# Minibinder design against a ribosomal-protein-alanine acetyltransferase

The target is a ribosomal-protein-alanine acetyltransferase from Synergistales, possibly just one domain of the protein. Its binding site combines a short helical stretch, nearby strands and loops rich in aromatic residues.

Target sequence: MELDLCSSADLEGICSVEEQSSVSPWPREVIGADLSGDSPYLYLCARAGDRILGFGTVLRKGKTSELANLAVLPEFRRRGVGSQLLAGLAEIAESLGSLRMNLYVRESNTGAAKLYRLFGFSVLGRHTGYYADGEDALVMEASLPLRLPDDGDGGYPPPG

Starting binder, 86 residues: MSKIIVPREAIFEGMDEEEKEFFSELVRLVVESGGSVELEVIPAGNGEYVIKVRSKDPEVLARIAAFLEKYKDAFKNVKRVEIELE

This is the structural model for those sequences.
Amino acid sequence: MELDLCSSADLEGICSVEEQSSVSPWPREVIGADLSGDSPYLYLCARAGDRILGFGTVLRKGKTSELANLAVLPEFRRRGVGSQLLAGLAEIAESLGSLRMNLYVRESNTGAAKLYRLFGFSVLGRHTGYYADGEDALVMEASLPLRLPDDGDGGYPPPG
Amino acid sequence: MSKIIVPREAIFEGMDEEEKEFFSELVRLVVESGGSVELEVIPAGNGEYVIKVRSKDPEVLARIAAFLEKYKDAFKNVKRVEIELE
């Protein structure tokens, strides 16, 4: 498995992962715009040969970068793909000048919150009614460089 | 180039396929405007959001504003639209 930055050539593979991993996939046009080169979003792809197994996305906001998506094909979850994507995105964000990484997670998604704590994220606050169904988001943040846990069992739910 | 910032899960999980099609068209208009436009979608509580559009080009802003007004009923959770000429 290799990690490298995604490009516009990866659009179909990224959309395929989104469709298989999300209940409401991001529109193709949004992902296409993100990959066009001048976007504040960066996409990191995990590959086996020609196949994209997962991807992650950060939004660059100066000294803070936001983890905006982390998606892994269902059959490759719990194999460390998500952990490696998160670690790679955090390294890239740090190399570009970020001191912190933040994310949003549903208040009800206690499993995701627990997993992000293992990587050094902690809850900074709450955004009331953040999600379309009215659920609050927890805002979590970690300092960079990211703390990396020892276990390789890192299936992460998407942030957001 | 155009800047498009959307909190993806928060916004897209609340959209049906028709809403996503209109949002995709909005994105196409922004991209086709040649890099002068910033589009930002900001959650505003209670599952609602604000669409903010900013540009130095008044013709581009007028086109995007007309699109958003024409299809305002398709965007079911929009609290308001903010248009800013720089």
């Amino acid at each position: 498995m290799e990690l490298d930055l995604c490009s516009s050539a990866d659009l179909e593979g990224i959309c395929s992962v989104e469709e298989q991993s999300s209940v409401s996939p991001w529109p193709r046009e949004v992902i296409g715009a993100d990959l066009s080169g001048d976007s504040p979003y960066l996409y990191l792809c995990a590959r086996a040969g020609d196949r994209i197994l997962g991807f992650g996305t950060v939004l660059r906001k100066g000294k803070t970068s936001e983890l905006a998506n982390l998606a892994v094909l269902p059959e490759f979850r719990r194999r460390g793909v998500g952990s490696q994507l998160l670690a790679g995105l955090a390294e890239i964000a740090e190399s570009l000048g970020s001191l912190r990484m933040n994310l949003y997670v549903r208040e009800s998604n206690t499993g995701a919150a627990k997993l992000y704590r293992l990587f050094g994220f902690s809850v900074l606050g709450r955004h009331t009614g953040y999600y379309a169904d009215g659920e609050d988001a927890l805002v979590m943040e970690a300092s960079l460089p990211l703390r990396l846990p020892d276990d390789g069992d890192g299936g992460y739910p998407p942030p957001g | 180039m155009s800047k498009i910032i959307v909190p993806r899960e928060a916004i897209f999980e609340g959209m049906d396929e028709e809403e996503k099609e209109f949002f995709s068209e909005l994105v196409r208009l922004v991209v086709e405007s040649g890099g002068s436009v910033e589009l930002e979608v900001i959650p505003a509580g209670n599952g609602e959001y604000v669409i903010k559009v900013r540009s130095k080009d008044p013709e581009v802003l007028a086109r995007i504003a007309a699109f958003l007004e024409k299809y305002k009923d398709a965007f079911k959770n929009v609290k308001r639209v903010e248009i800013e000429l720089e």

The binder's first helix faces the target's Trp26, Val30, Asp34 and Tyr41 and reaches the loop bearing Tyr130 and Tyr131. Its second helix lies by the target's Pro27 and Glu29. All structures and effects on binding described here come from computation, not experiment. Each mutant is made from, and compared with, the best design so far, called the working design.

## The tyrosine loop and the second helix

The first mutant has proline in place of Ala10, in the binder's first helix, and asparagine in place of Pro43, in its second strand. Ala10 rests against the target's Tyr130 and Tyr131 and shares a backbone hydrogen bond with Ala132, while Pro43 leans on Tyr130. The pair leaves the binder a stronger one in prediction, and this becomes the working design. Pro10 keeps both tyrosine contacts but loses the backbone bond. Asn43 hydrogen-bonds to the backbone of Tyr130, and binder Asn46 gains a backbone bond to target Gly129. Proline sits well against aromatic rings, and the new bonds may secure the loop, but neither substitution can take the credit alone.

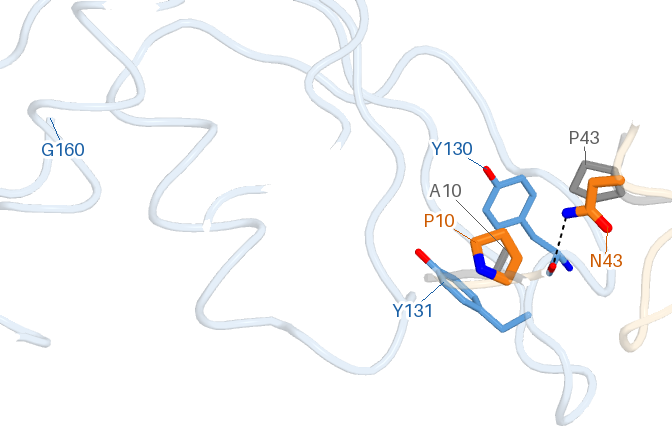
Proline in place of Ala10 and asparagine in place of Pro43 near target Tyr130, Tyr131 and Gly160, with old side chains gray, new ones orange and target residues blue. These views use one predicted model apiece and draw its polar contacts as dashes; the text goes by what most predictions agree on, which may be fewer bonds.

Next come leucine in place of Pro10 and asparagine in place of Lys20. Pro10 lies against the two tyrosines, and Lys20, in the second helix, hydrogen-bonds to the target's Ser24 and the backbone of Pro25. In a word, predicted binding is worse, and by a wide margin. The mutant cannot be placed reliably on the target, so its contacts are unknown. Leucine may crowd the tyrosines, or asparagine may fall short of lysine's partners.

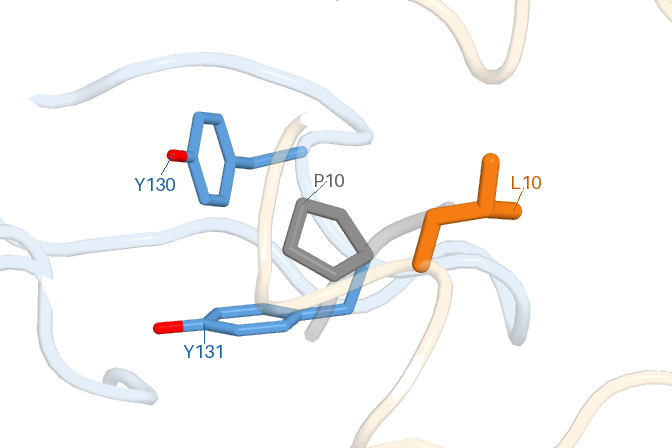
Leucine in place of Pro10, with target Tyr130 and Tyr131.

Another mutant has asparagine in place of the binder's Ser24, which touches and hydrogen-bonds to target Glu29, and glycine in place of Asn46, the loop residue bonded to target Gly129. Carrying both, the binder is greatly impaired in modelled binding. Gly46 keeps the backbone bond, but Asn24 leaves Glu29 for the target's Pro27, and binder Arg8 loses its hydrogen bond to target Tyr41. A small hydroxyl may suit Glu29 better than an amide, though glycine could also loosen the loop.

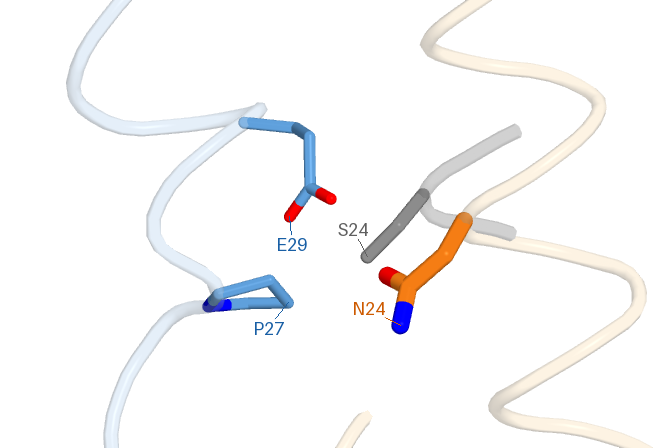
Asparagine in place of binder Ser24, with target Pro27 and Glu29.

## The first strand and first helix

Asparagine in place of Glu9 alters a first-helix residue that lies against target Tyr131. The substitution is unfavorable for predicted binding. Asn9 hydrogen-bonds to the target's Trp26 and the backbone of Pro159 and touches Gly160, but gives up Tyr131. The new bonds apparently do not repay that loss here.

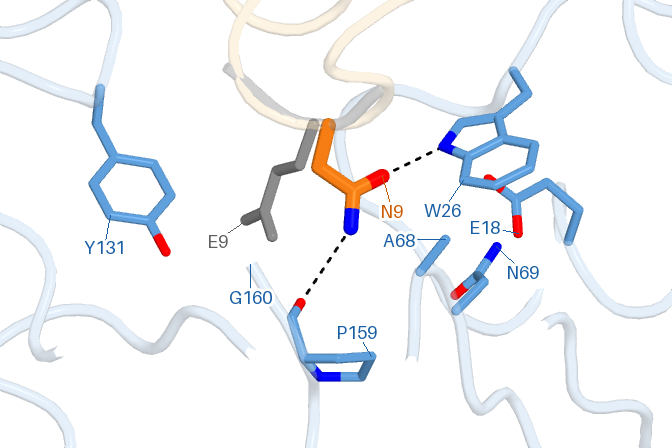
Asparagine in place of Glu9, with target residues including Trp26, Tyr131, Pro159 and Gly160.

Glycine in place of Met1 removes the side chain that rests on target Asp38 at the binder's amino terminus. It leaves a much weaker binder in the model. Gly1 makes a backbone hydrogen bond to Asp38, but farther away the binder's Phe12 and Lys20 lose their bonds to target Ser24, and binder Ser24 loses its bond to target Glu29. Methionine may help set the angle at which the whole binder sits.

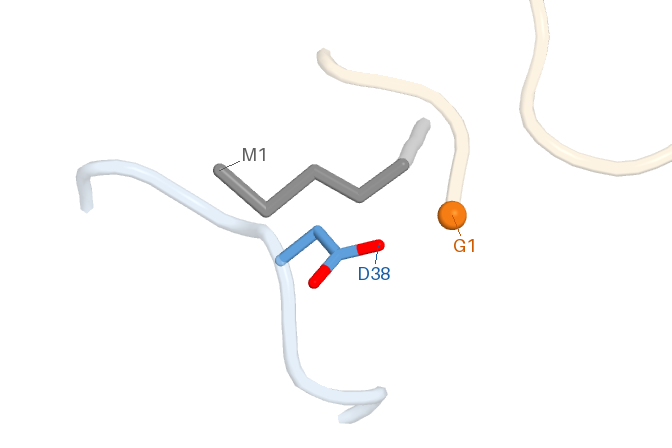
Glycine in place of Met1 beside target Asp38, with the old binder laid onto the new pose.

Phenylalanine in place of Val6 changes the loop before the first helix, where the backbone hydrogen-bonds to target Tyr41. The computed verdict is worse, and markedly so. Phe6 reaches target Val30, but the Tyr41 bond disappears, along with the bonds to target Ser24 and Gly129. Despite some new contacts elsewhere, the bulky ring seems to shift the binder out of position.

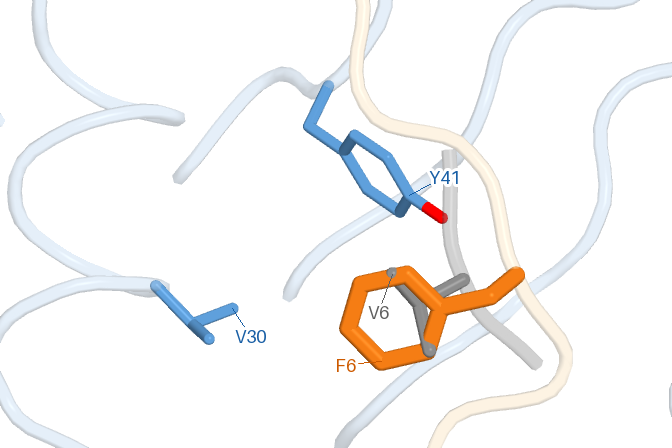
Phenylalanine in place of Val6, with target Val30 and Tyr41.

Methionine in place of Glu9 revisits the neighbor of target Tyr131. Carrying it, the binder is severely impaired in predicted binding. Met9 touches only target Gly160. Like asparagine it gives up Tyr131, and it forms no hydrogen bond in exchange, which may explain the larger drop.

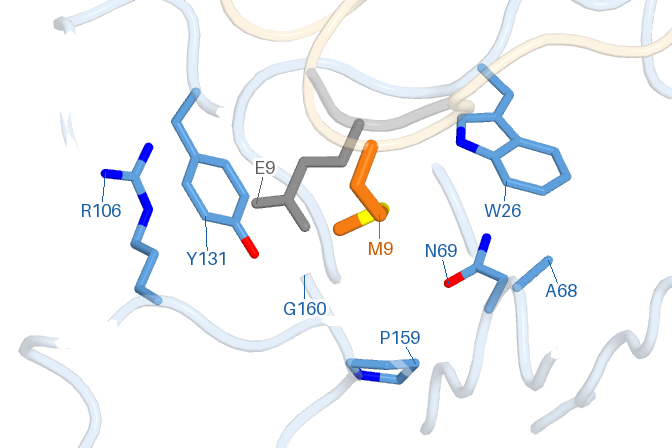
Methionine in place of Glu9, with target residues including Trp26, Arg106, Tyr131 and Gly160.

Asparagine in place of Glu9 now returns alongside alanine in place of Ser2. Glu9 lies against target Tyr131, while Ser2, in the first strand, only grazes target Asp38. The combination is favorable for predicted binding and becomes the working design. Asn9 hydrogen-bonds to target Trp26, binder Glu13 regains a contact with target Ser24, and Ala2 has no lasting partner. Since Asn9 alone scores below its parent, Ala2 makes the difference in this background, though its contacts do not show how.

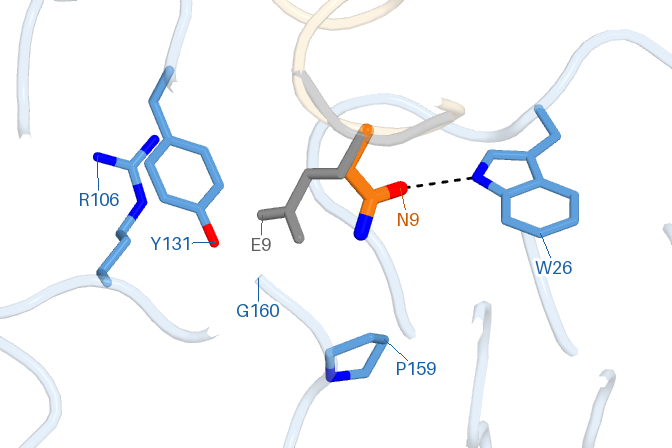
Asparagine in place of Glu9 in the double mutant, with target residues including Trp26, Arg106 and Tyr131.

## The charged side chains of the helices

Glutamine in place of Lys20 comes with aspartate in place of Asn46. Lys20 bonds to the target's Ser24 and Pro25, and Asn46 to its Gly129. The two leave the binder far weaker in prediction. Gln20 finds no stable partner, the backbone bond from position 46 slips to target Thr128, and the binder's Phe12 and Glu13 lose touch with target Ser24. Losing lysine's long, charged hydrogen-bond donor is a plausible cause, but the shifted loop may contribute.

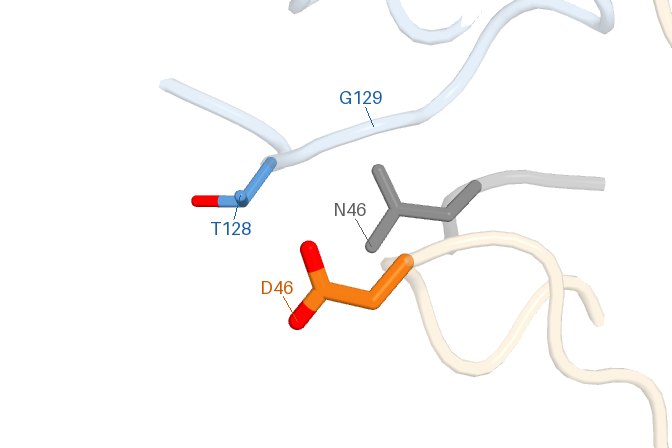
Aspartate in place of Asn46 near target Thr128 and Gly129, with the old binder laid onto the new pose.

The following mutant has methionine in place of Arg8 and glutamine in place of Asn46, the partner of target Gly129. Arg8 nestles among the target's Trp26, Val30 and Tyr41, hydrogen-bonds to Tyr41 and forms a salt bridge with Asp34. Summed up, the modelled result is much worse. No dependable binding arrangement emerges. Methionine can imitate arginine's hydrocarbon stem but not its charged tip, making it the likelier cause, although the substitutions are not tested apart.

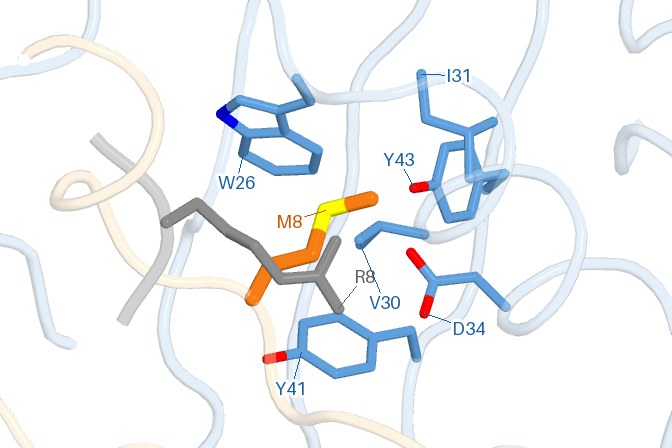
Methionine in place of Arg8, laid onto the earlier design's pose among target residues including Trp26, Val30, Asp34 and Tyr41.

Isoleucine in place of Val6 is paired with lysine in place of Arg28. Val6 holds the backbone bond to target Tyr41, and Arg28, in the second helix, lies against target Glu29 in a salt bridge. With these, the binder is heavily impaired in computed binding. Ile6 keeps its bond, while Lys28 touches Glu29 without the bridge. Arginine's broad guanidinium group may engage this carboxylate better, though extra bulk at position 6 could also cost something.

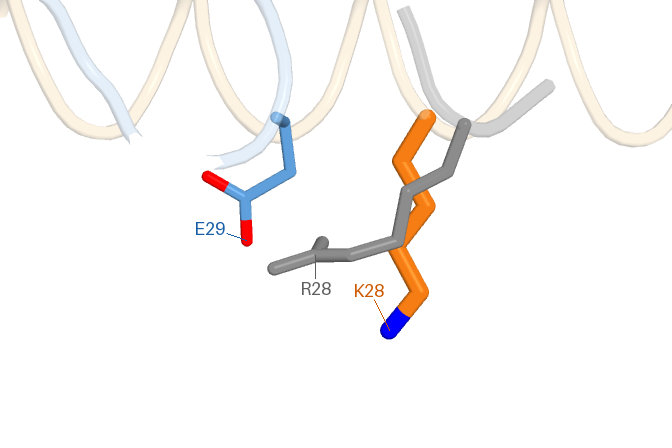
Lysine in place of Arg28, with target Glu29.

Arginine in place of Lys20 keeps the charge at the position bonded to the target's Ser24 and Pro25. It is predicted to be unfavorable for binding. Arg20 retains only the Pro25 bond, and the binder's Phe12 and Glu13 also lose their contacts with target Ser24. Charge alone seems insufficient, and lysine's compact tip probably fits this loop better.

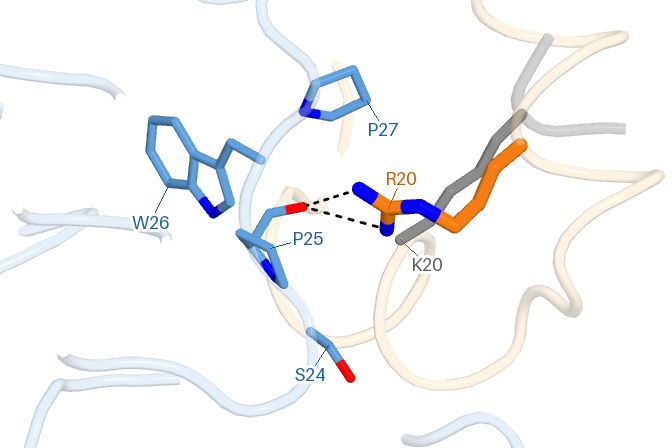
Arginine in place of Lys20, with target Ser24, Pro25, Trp26 and Pro27.

## The binder's loops and the flanks of the site

Aspartate in place of Ser36 changes a binder loop residue with no consistent target contact. It leaves the binder stronger in prediction and joins the working design. Asp36 stays clear of the target too, so contacts do not explain the gain. An effect on loop shape or overall charge is conceivable.

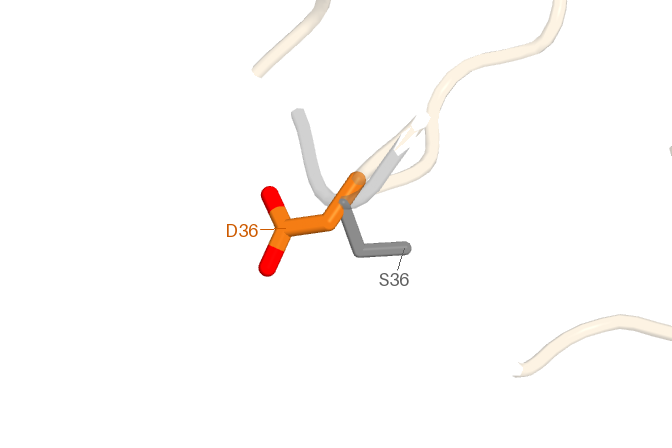
Aspartate in place of binder Ser36, with no target residue close enough to be drawn.

Leucine in place of Asn46 puts a hydrophobic side chain on the residue bonded to target Gly129. In a word, the predicted effect is neutral, and the working design keeps asparagine. Leu46 preserves the bond and adds a contact with target Gly134. Because the bond runs between backbones, it can plausibly survive a change of side chain.

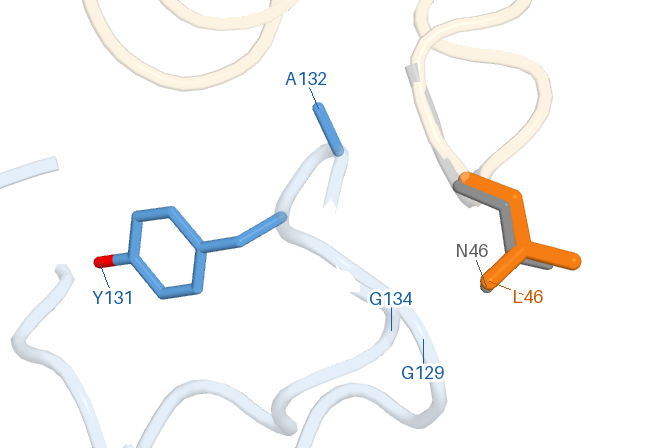
Leucine in place of Asn46, with target Gly129, Tyr131, Ala132 and Gly134.

Valine in place of Pro10 accompanies glutamate in place of Gly47. Pro10 rests on the target's Tyr130 and Tyr131, while Gly47, in a loop, just brushes Tyr131 and Ala132. Carrying the pair, the binder is greatly impaired in expected binding. Val10 still meets both tyrosines, and Glu47 only skims the target from Gly129 to Gly134. The first helix rearranges: Arg8, Asn9 and Phe12 lose their hydrogen bonds to the target's Tyr41, Trp26 and Ser24, respectively, though Arg8 and Asn9 find others. Proline's rigidity may be missed, or glutamate may sit poorly near target Asp133.

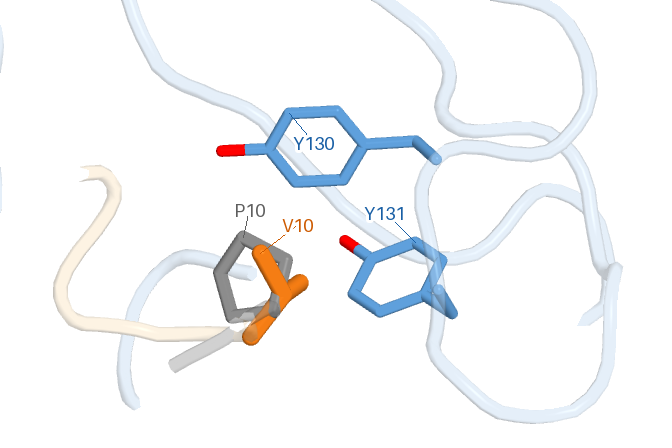
Valine in place of Pro10, with target Tyr130 and Tyr131.

Asparagine in place of the binder's Ser24 and glutamine in place of Arg28 alter both residues that make polar bonds to target Glu29. Together they are strongly unfavorable for modelled binding. Asn24 touches Glu29 without a hydrogen bond, Gln28 has no lasting contact, and binder Lys20 loses its bond to target Pro25. Leaving the carboxylate without either partner probably loosens the second helix.

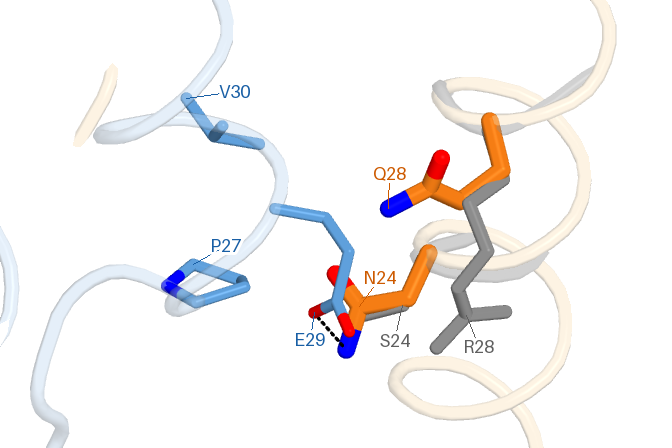
Asparagine in place of binder Ser24 and glutamine in place of Arg28, with target Pro27, Glu29 and Val30.

## The whole interface

The best design overall carries Ala2, Asn9, Pro10, Asp36 and Asn43. It is predicted to bind far better than the starting design, with a confidently modelled interface.

Final sequence: MAKIIVPRNPIFEGMDEEEKEFFSELVRLVVESGGDVELEVINAGNGEYVIKVRSKDPEVLARIAAFLEKYKDAFKNVKRVEIELE

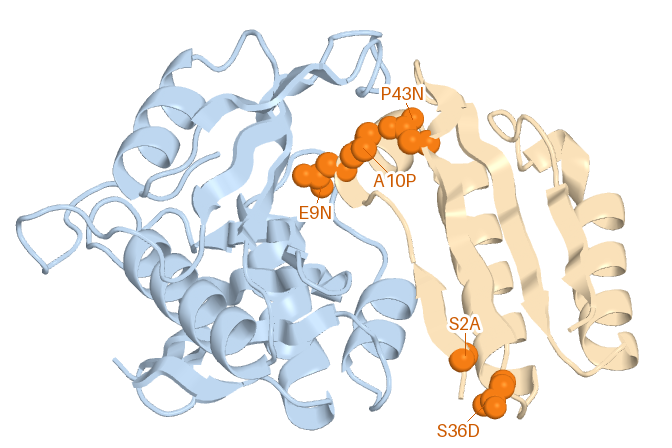
The final complex, with the target pale blue, the binder pale orange and side chains that differ from the start as orange spheres.

The predictions favor a long, positively charged binder Arg8 lying among the target's Trp26, Val30 and Tyr41 and reaching Asp34. The binder's Phe12, Phe23 and Val27, never varied, supply hydrophobic cover around target Val30. Target Glu29 is best served by a small hydroxyl at binder position 24 and arginine at 28, and the target's Ser24 and Pro25 by lysine at 20. The tyrosine loop suits compact Pro10 together with hydrogen-bonding Asn43, while position 46 works through its backbone and accepts asparagine or leucine. Several of these preferences rest on paired substitutions and remain tentative.

The predictions also favor keeping Met1 and Val6, using Asn9 in company with Ala2, and including Asp36 outside the interface. They argue against an aromatic ring at position 6, methionine at 9 and glycine at 1, and against assuming that lysine and arginine are interchangeable on this surface.